# Fitting a nanobody to a helix and strand of HypA

How does a binder cover a surface that is greasy in one place and charged in the next? This site on HypA, an archaeal hydrogenase maturation factor, sets a helix beside a strand and mixes hydrocarbon side chains with hydroxyl groups and charges of both signs. A nanobody has to fit the nonpolar parts while compensating the polar ones for any water it displaces.

Target sequence: MHEWALAKGVISTALEVAEEKGATGIEKINIKIGSLQDVERDIFEYALGEISSGTLAEGSEMNIETVTAELECRVCGEEWEFDESKEELDEEETESIHFIPDLAHSYIRCPNCSSPDFKIEKGRGVWLDSVELRSDDSGS

Starting nanobody: QVQLVESGGGLVRTGGSLRLSCAASGSTADIFFAKWYRQAPGLQREWIATIGSDGGTNYASSVEGRFTGSRENEETVYLYLNNLEPEDTAVYYCEVFMDETAKSYWGQGTQVTVSS

Predicted starting complex, target first:
Amino acid sequence: MHEWALAKGVISTALEVAEEKGATGIEKINIKIGSLQDVERDIFEYALGEISSGTLAEGSEMNIETVTAELECRVCGEEWEFDESKEELDEEETESIHFIPDLAHSYIRCPNCSSPDFKIEKGRGVWLDSVELRSDDSGS
Amino acid sequence: QVQLVESGGGLVRTGGSLRLSCAASGSTADIFFAKWYRQAPGLQREWIATIGSDGGTNYASSVEGRFTGSRENEETVYLYLNNLEPEDTAVYYCEVFMDETAKSYWGQGTQVTVSS
């Protein structure tokens, strides 16, 4: 499971930011997850806590936001955004794509040519959006 | 087997630009996170940039506004070095985090030398 690698990447970067700024603590870590990223949320959140333990990130507020996917048809080149709230997917279909992203090709079609053959330009991945440092030593 | 190749270093004058490349090769490797570091002679290695999935980036304050990280694809990331100064002289390393093993890999480093 790659949730630990993703959590390590986020936490290690947050610590690099804090160290570079000379902070004595981290208040909040803001994280973005692509809506088509294959991640088990509970495992990812557990890993964030475990990796942050004993570091400046310990006890920080973890804010995780999902971002829309950007898709491109391999057949006709049409580009569009995947918005789970506007698609005709039920809760189980949405969870299936989130948990097993390869199933996206079973549910999603190019709006121009109806091809199921598309690539995901954006909407996979986990990244650090921002870090909020303790106010008494934050320089940003 | 994953191989990580850094390239793009060289000798430039103050104010010059370079593009560093960090490329993973092998049948199974996707880069989840890439981090760029540099090490000047006699100094400790310094983190300078992180490139996450979908191209999200974070920078050390010493390089912000001058250096730009980007993702070419799942196997390659770049670091554009602009407005270079003599204090940017260092060996530049990338560290990548891979999907399969949660393990990080390091390149051999590429030398950047900025002359006045």

All structures and effects on binding here are computed, not measured, and reflect how a prediction judges the interface. Residues are numbered sequentially along each chain, without an antibody numbering scheme. Each candidate makes one swap in the parent, the best design so far.

## 1. K35W

Does K35W make a stronger binder, a weaker one, or no difference? A stronger one, by prediction, and this candidate becomes the parent.

Lys35, in the binder's CDR1, hydrogen-bonds to target Ser12 and forms a salt bridge with target Glu16. Trp35 instead rests against Gly9 and hydrogen-bonds to Thr13 on the target helix. Glycine leaves an open spot on a helix, and covering it with a broad ring may be worth more than the salt bridge.

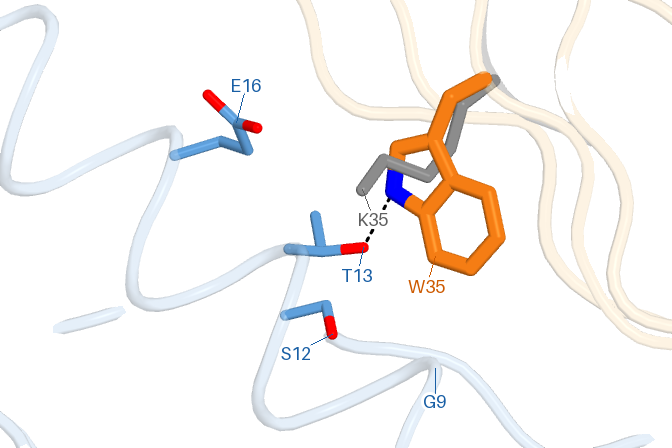
K35W is shown with the old side chain in gray, the new one in orange, and target Gly9, Ser12, Thr13 and Glu16 in blue. Each close-up shows one of several predicted models, with close polar atoms joined by dashes; the description keeps to bonds found in a majority of the models.

## 2. A102D

True or false: the A102D candidate and its parent bind about equally? True, as modelled, so the parent stays.

In CDR3, binder Ala102 touches target Ala5, whereas Asp102 makes a backbone hydrogen bond to target Lys8. Elsewhere, binder Ser53 loses its backbone bond with target Val126, and binder Asn58 comes away from target Leu128. The gain and losses may cancel.

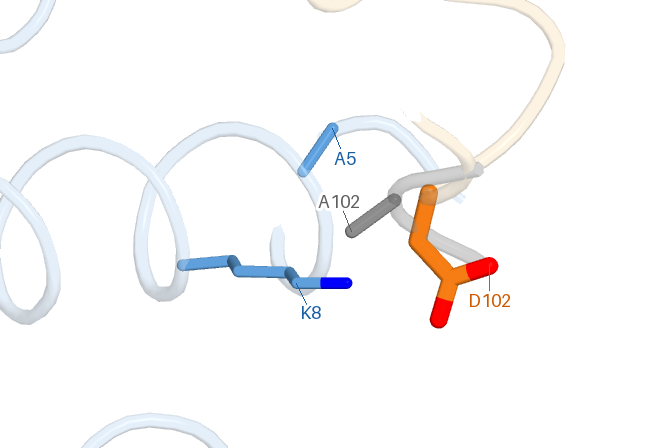
A102D is shown beside target Ala5 and Lys8.

## 3. F97D

A basic question: what does F97D do to affinity? It raises predicted affinity, and the swap is carried forward.

Phe97 in the binder's CDR3 lies against target Lys8. Asp97 keeps that contact and adds a salt bridge, which probably explains the gain. Packing also appears between binder Phe33 and target Val126, binder Trp35 and target Ser12, and binder Tyr37 and target Glu16.

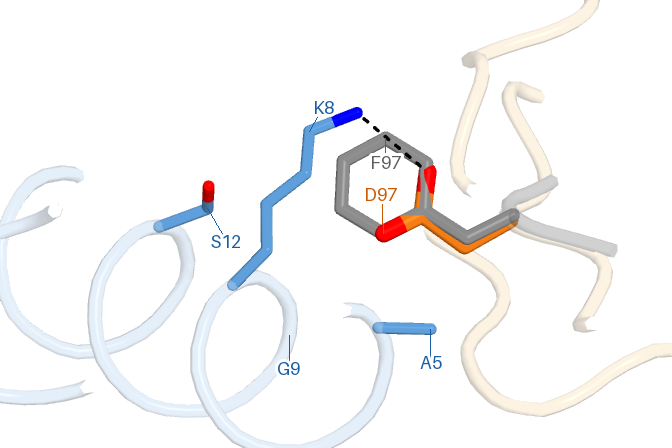
F97D is shown with target Ala5, Lys8, Gly9 and Ser12.

## 4. K103Q

Suppose K103Q is introduced: what happens to binding? Predicted binding stays about where it is, and the swap is set aside.

Lys103 in the binder's CDR3 only grazes target Lys8, and Gln103 finds no lasting partner. Binder Phe33 picks up contact with target Trp127, to no clear benefit. Position 103 seems too peripheral for the loss of its charge to matter.

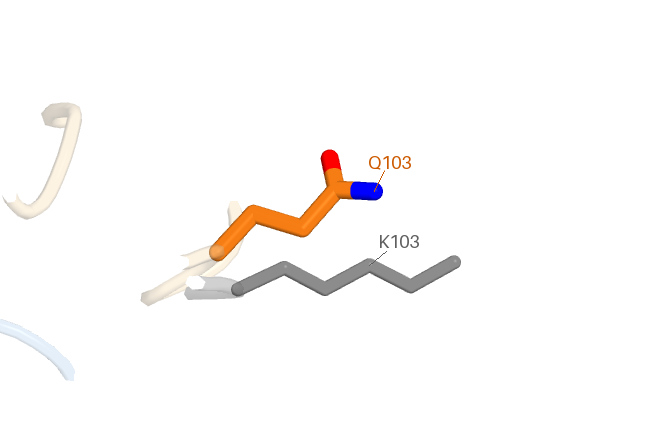
K103Q is shown with no target residue near enough to draw.

## 5. W35K

Where does W35K belong: stronger binder, weaker binder, or no change? Weaker, in the prediction, so Trp35 stays.

Restoring the binder's lysine recovers the hydrogen bond to target Ser12 and the salt bridge with target Glu16. It gives up the ring's packing against target Gly9 and Ser12 and its bond to target Thr13. The preference for tryptophan thus holds with binder Asp97 present.

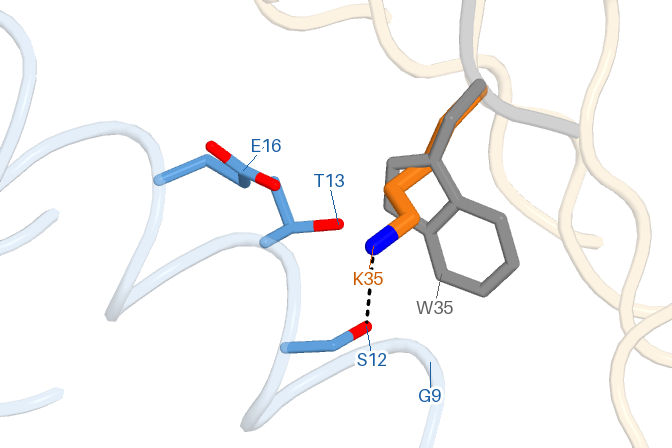
W35K is shown near target Gly9, Ser12, Thr13 and Glu16.

## 6. W35S

Is it true that the W35S candidate binds about as well as the parent? No, it is predicted to bind far worse and is dropped.

Binder Trp35 spans target Gly9, Ser12 and Thr13. With serine there, the nanobody cannot be placed reliably, so its new contacts are unknown. Serine plausibly lacks both the surface of tryptophan and the reach of lysine.

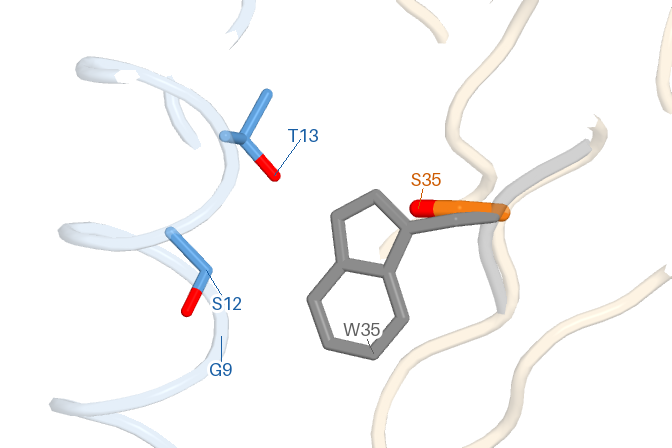
W35S is laid onto the parent's pose beside target Gly9, Ser12 and Thr13.

## 7. G56Y

What does G56Y do to affinity for HypA? It sharply reduces computed affinity, and the parent stands.

Gly56 in the binder's CDR2 just brushes target Trp127, and the tyrosine candidate has no dependable binding arrangement. A residue with little contact can still matter: glycine may leave necessary room or allow a backbone shape that other residues resist.

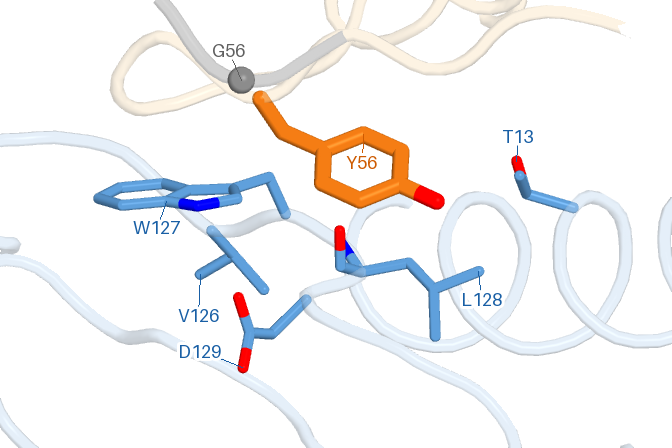
G56Y is laid onto the parent's pose near target Thr13 and Val126 through Asp129.

## 8. F33L

If F33L goes in, what happens to binding? Predicted binding falls steeply, so Phe33 is retained.

This CDR1 ring reaches Leu6, Gly9 and Val10 on the target helix and Val126 on the target strand. The leucine candidate yields no trustworthy complex. Leucine is also hydrophobic, which suggests that bridging helix and strand takes the size or flatness of the ring.

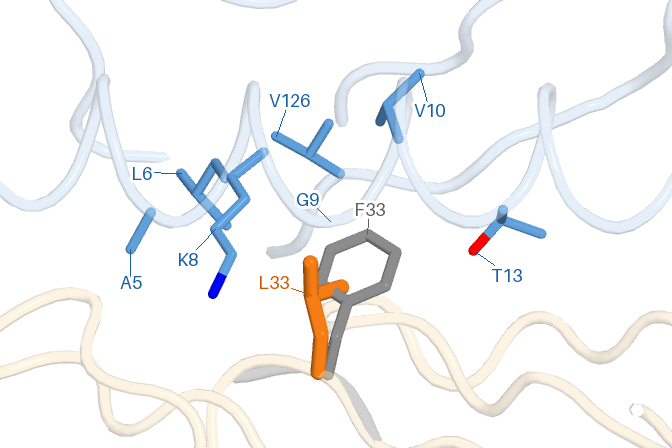
F33L is overlaid on the parent's pose among target residues including Leu6, Gly9, Val10 and Val126.

## 9. T50D

Stronger, weaker or unchanged: which describes the T50D candidate? Far weaker, by prediction, and it goes no further.

Thr50 in the binder's CDR2 both nestles against target Thr13 and hydrogen-bonds to it. With aspartate, the binding position becomes uncertain. The swap removes a methyl group and probably pushes a charge into a snug, neutral contact, where shedding water is costly.

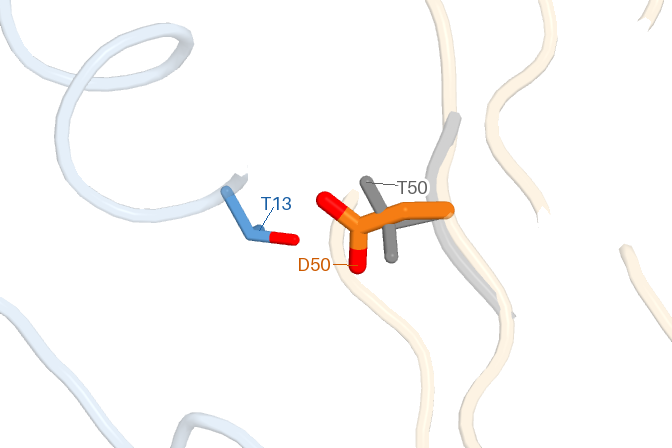
T50D is laid onto the parent's pose next to target Thr13.

## 10. G56L

True or false: G56L leaves binding about equal to the parent's? False; modelled binding is far worse, and Gly56 stays.

Binder Leu56 presses against target Trp127, which glycine hardly reaches. Binder Asp54 also gains contact with that ring, while binder Tyr37 loses its packing against target Glu16. These contacts do not readily explain so large a drop. As with tyrosine, bulk or backbone strain may be responsible.

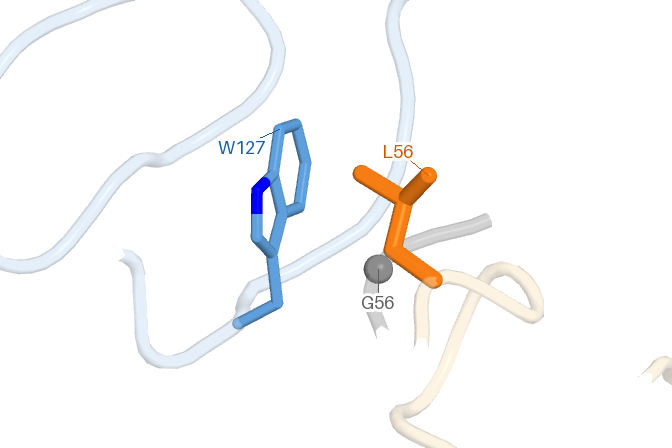
G56L is shown beside target Trp127.

## 11. F32H

How does F32H affect affinity? It greatly lowers predicted affinity, leaving the parent in place.

Phe32 in the binder's CDR1 covers His2, Ala5 and Leu6 at the start of the target helix. No reliable placement emerges for the histidine candidate. Its smaller, more polar ring is probably a poor cover for this largely nonpolar patch.

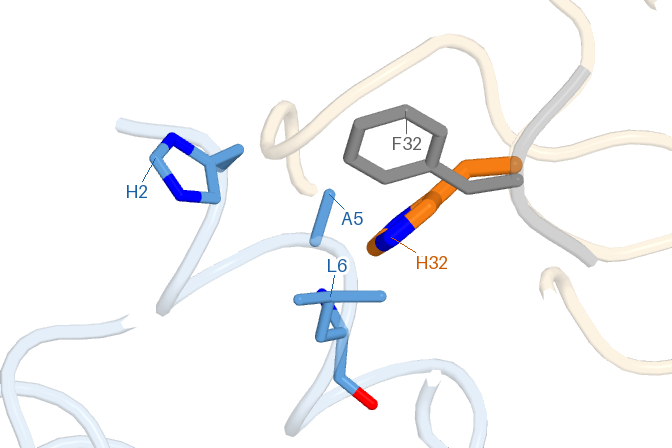
F32H is overlaid on the parent's pose with target His2, Ala5 and Leu6.

## 12. S104D

Say S104D is introduced: what becomes of binding? It is expected to hold about steady, and the swap is not kept.

Ser104 in the binder's CDR3 hydrogen-bonds to target Lys8, and Asp104 turns that into a salt bridge. Binder Asp54 also settles against target Gly125 and Trp127. Since binder Asp97 already pairs with the same lysine, another acid may have little to add.

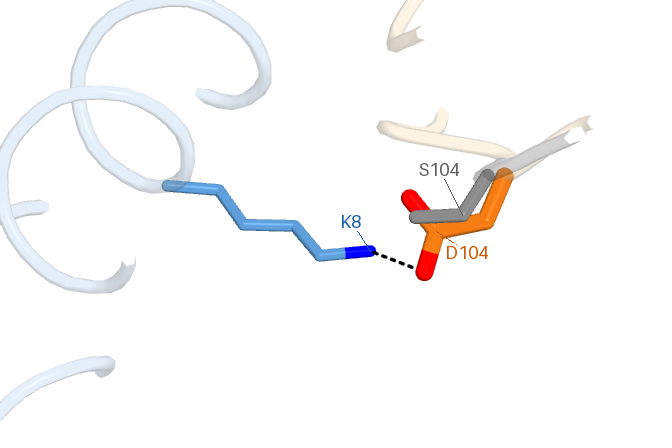
S104D is shown with target Lys8.

## 13. D97R

Does D97R sort as stronger, weaker or no change? Much weaker, as computed, so Asp97 remains.

The swap replaces the binder's salt-bridge partner for target Lys8 with a long, positive side chain, and the model gives no convincing complex. Charge repulsion is a likely cause, and it fits the order at this position: aspartate, then neutral phenylalanine, then arginine.

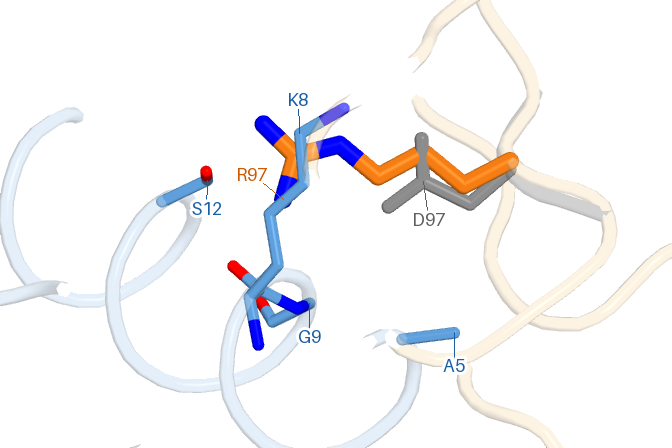
D97R is laid onto the parent's pose near target Ala5, Lys8, Gly9 and Ser12.

## 14. A102L

The A102L candidate and the parent bind about equally: true or false? True, in the prediction, and alanine stays.

In this parent, binder Ala102 only skims target Trp4, Ala5 and Lys8. Leucine makes fuller contact with the first two, but binder Phe33 loses touch with target Val126. With both aspartate and leucine tolerated, position 102 looks like a permissive edge of the interface.

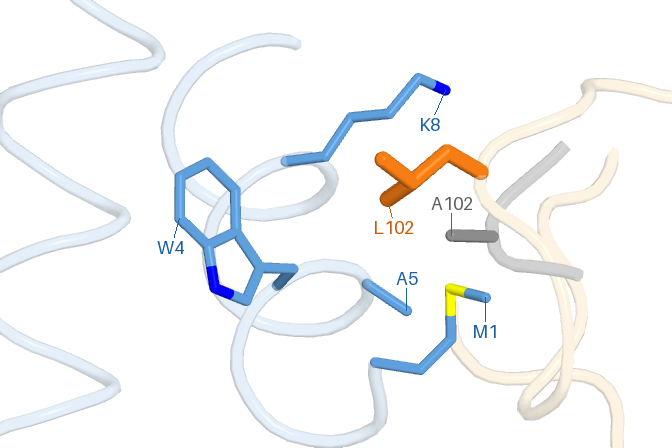
A102L is shown with target Met1, Trp4, Ala5 and Lys8.

## 15. D54G

Put simply, what does D54G do to affinity? It raises modelled affinity, and this candidate becomes the parent.

Asp54 in the binder's CDR2 makes only glancing contact with target Glu121, Arg124, Gly125 and Trp127. Gly54 touches the last three just as lightly, and binder Tyr37 loses its packing against target Glu16. The contacts do not explain the gain. Glycine may relax the loop, or removing an acid near target Glu121 may help.

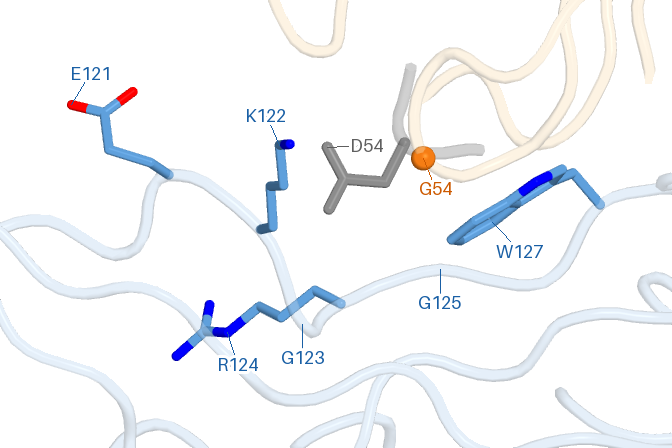
D54G is shown beside target Glu121 through Gly125 and Trp127.

## 16. W35S

What happens to binding if W35S enters the parent that now carries Gly54? Predicted binding drops a long way, and Trp35 is kept.

The binder's tryptophan still lies over target Gly9 and Ser12 and bonds to target Thr13, and serine again leaves the nanobody without a credible placement. The change in CDR2 apparently cannot make up for the missing ring.

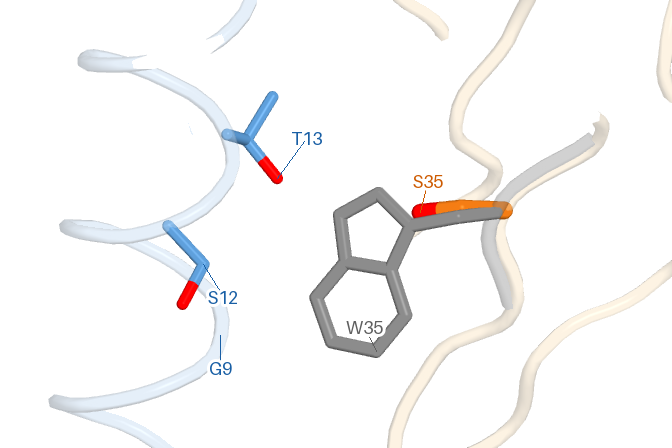
W35S is overlaid on this parent's pose with target Gly9, Ser12 and Thr13.

## 17. N58L

Which bin fits N58L: stronger, weaker or no change? Weaker by a wide predicted margin, so the parent stays.

Asn58 in the binder's CDR2 sits against target Thr13 and Leu128 and hydrogen-bonds to the latter's backbone. With leucine the nanobody shifts, and Leu58 meets target Tyr107 instead. Binder Phe33 and Ser53 leave target Val126, and binder Ser104 loses its bond to target Lys8. The amide probably helps hold the nanobody in register, a job that a similarly sized hydrocarbon cannot do.

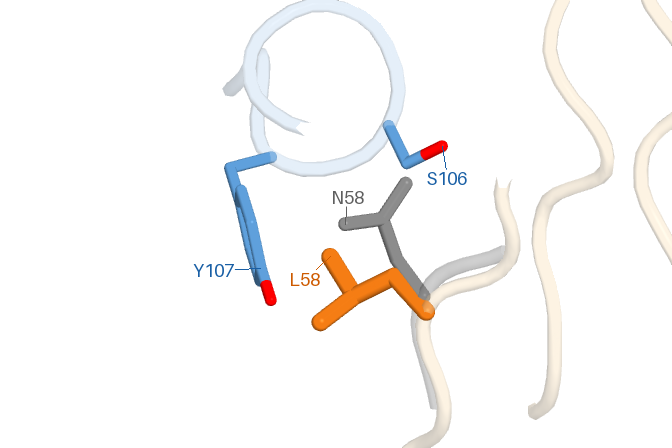
N58L is shown near target Ser106 and Tyr107, with the parent laid onto the new pose.

## 18. F32Y

Does the F32Y candidate bind about as well as the parent? Yes, by prediction, and Phe32 is retained.

Binder Tyr32 covers target His2, Ala5 and Leu6 just as phenylalanine does. Taken with the histidine result, this suggests that the six-membered ring matters and that an added hydroxyl is tolerated.

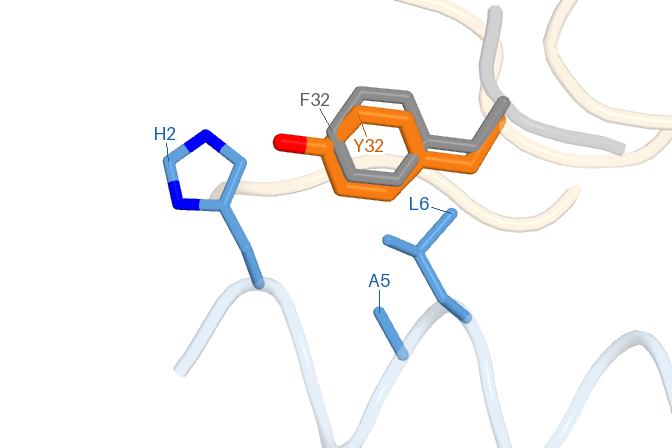
F32Y is shown with target His2, Ala5 and Leu6.

## Which design ranks highest?

Candidate 15, which carries K35W, F97D and D54G, ranks highest. It is predicted to bind far better than the starting nanobody, and its interface is modelled with confidence.

Its sequence: QVQLVESGGGLVRTGGSLRLSCAASGSTADIFFAWWYRQAPGLQREWIATIGSGGGTNYASSVEGRFTGSRENEETVYLYLNNLEPEDTAVYYCEVDMDETAKSYWGQGTQVTVSS

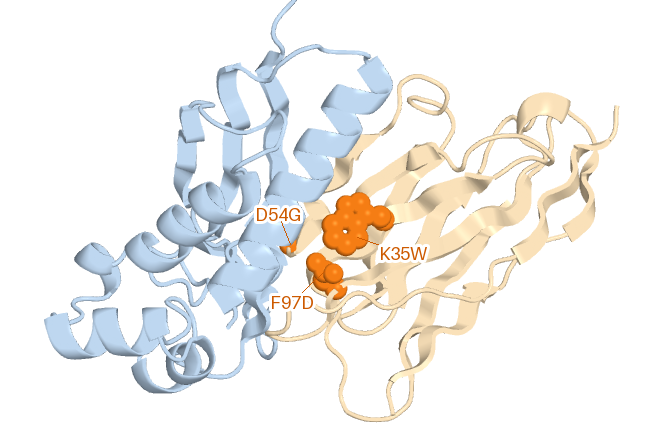
The whole final complex shows HypA in pale blue and the nanobody in pale orange, with orange spheres marking K35W, F97D and D54G.

## What does this target want from a binder?

Along the target helix, the predictions favor aromatic rings from CDR1: phenylalanine or tyrosine at binder position 32, Phe33 reaching across to the strand, and Trp35 over target Gly9. They also favor an acid at binder position 97, facing target Lys8.

In CDR2, they favor neutral polar residues, with Thr50 against target Thr13 and Asn58 bonded to the backbone of target Leu128, together with glycine at 54 and 56. The binder's framework residues Tyr37, Trp47, Ala60 and Ser61 meet the target's Glu16, Val17 and Glu20 patch, though no swap tests them. The swaps at binder positions 102 to 104 make little predicted difference.

The predictions argue against shrinking the binder's CDR1 rings, adding bulk at 56, or placing aspartate at 50, leucine at 58 or arginine at 97.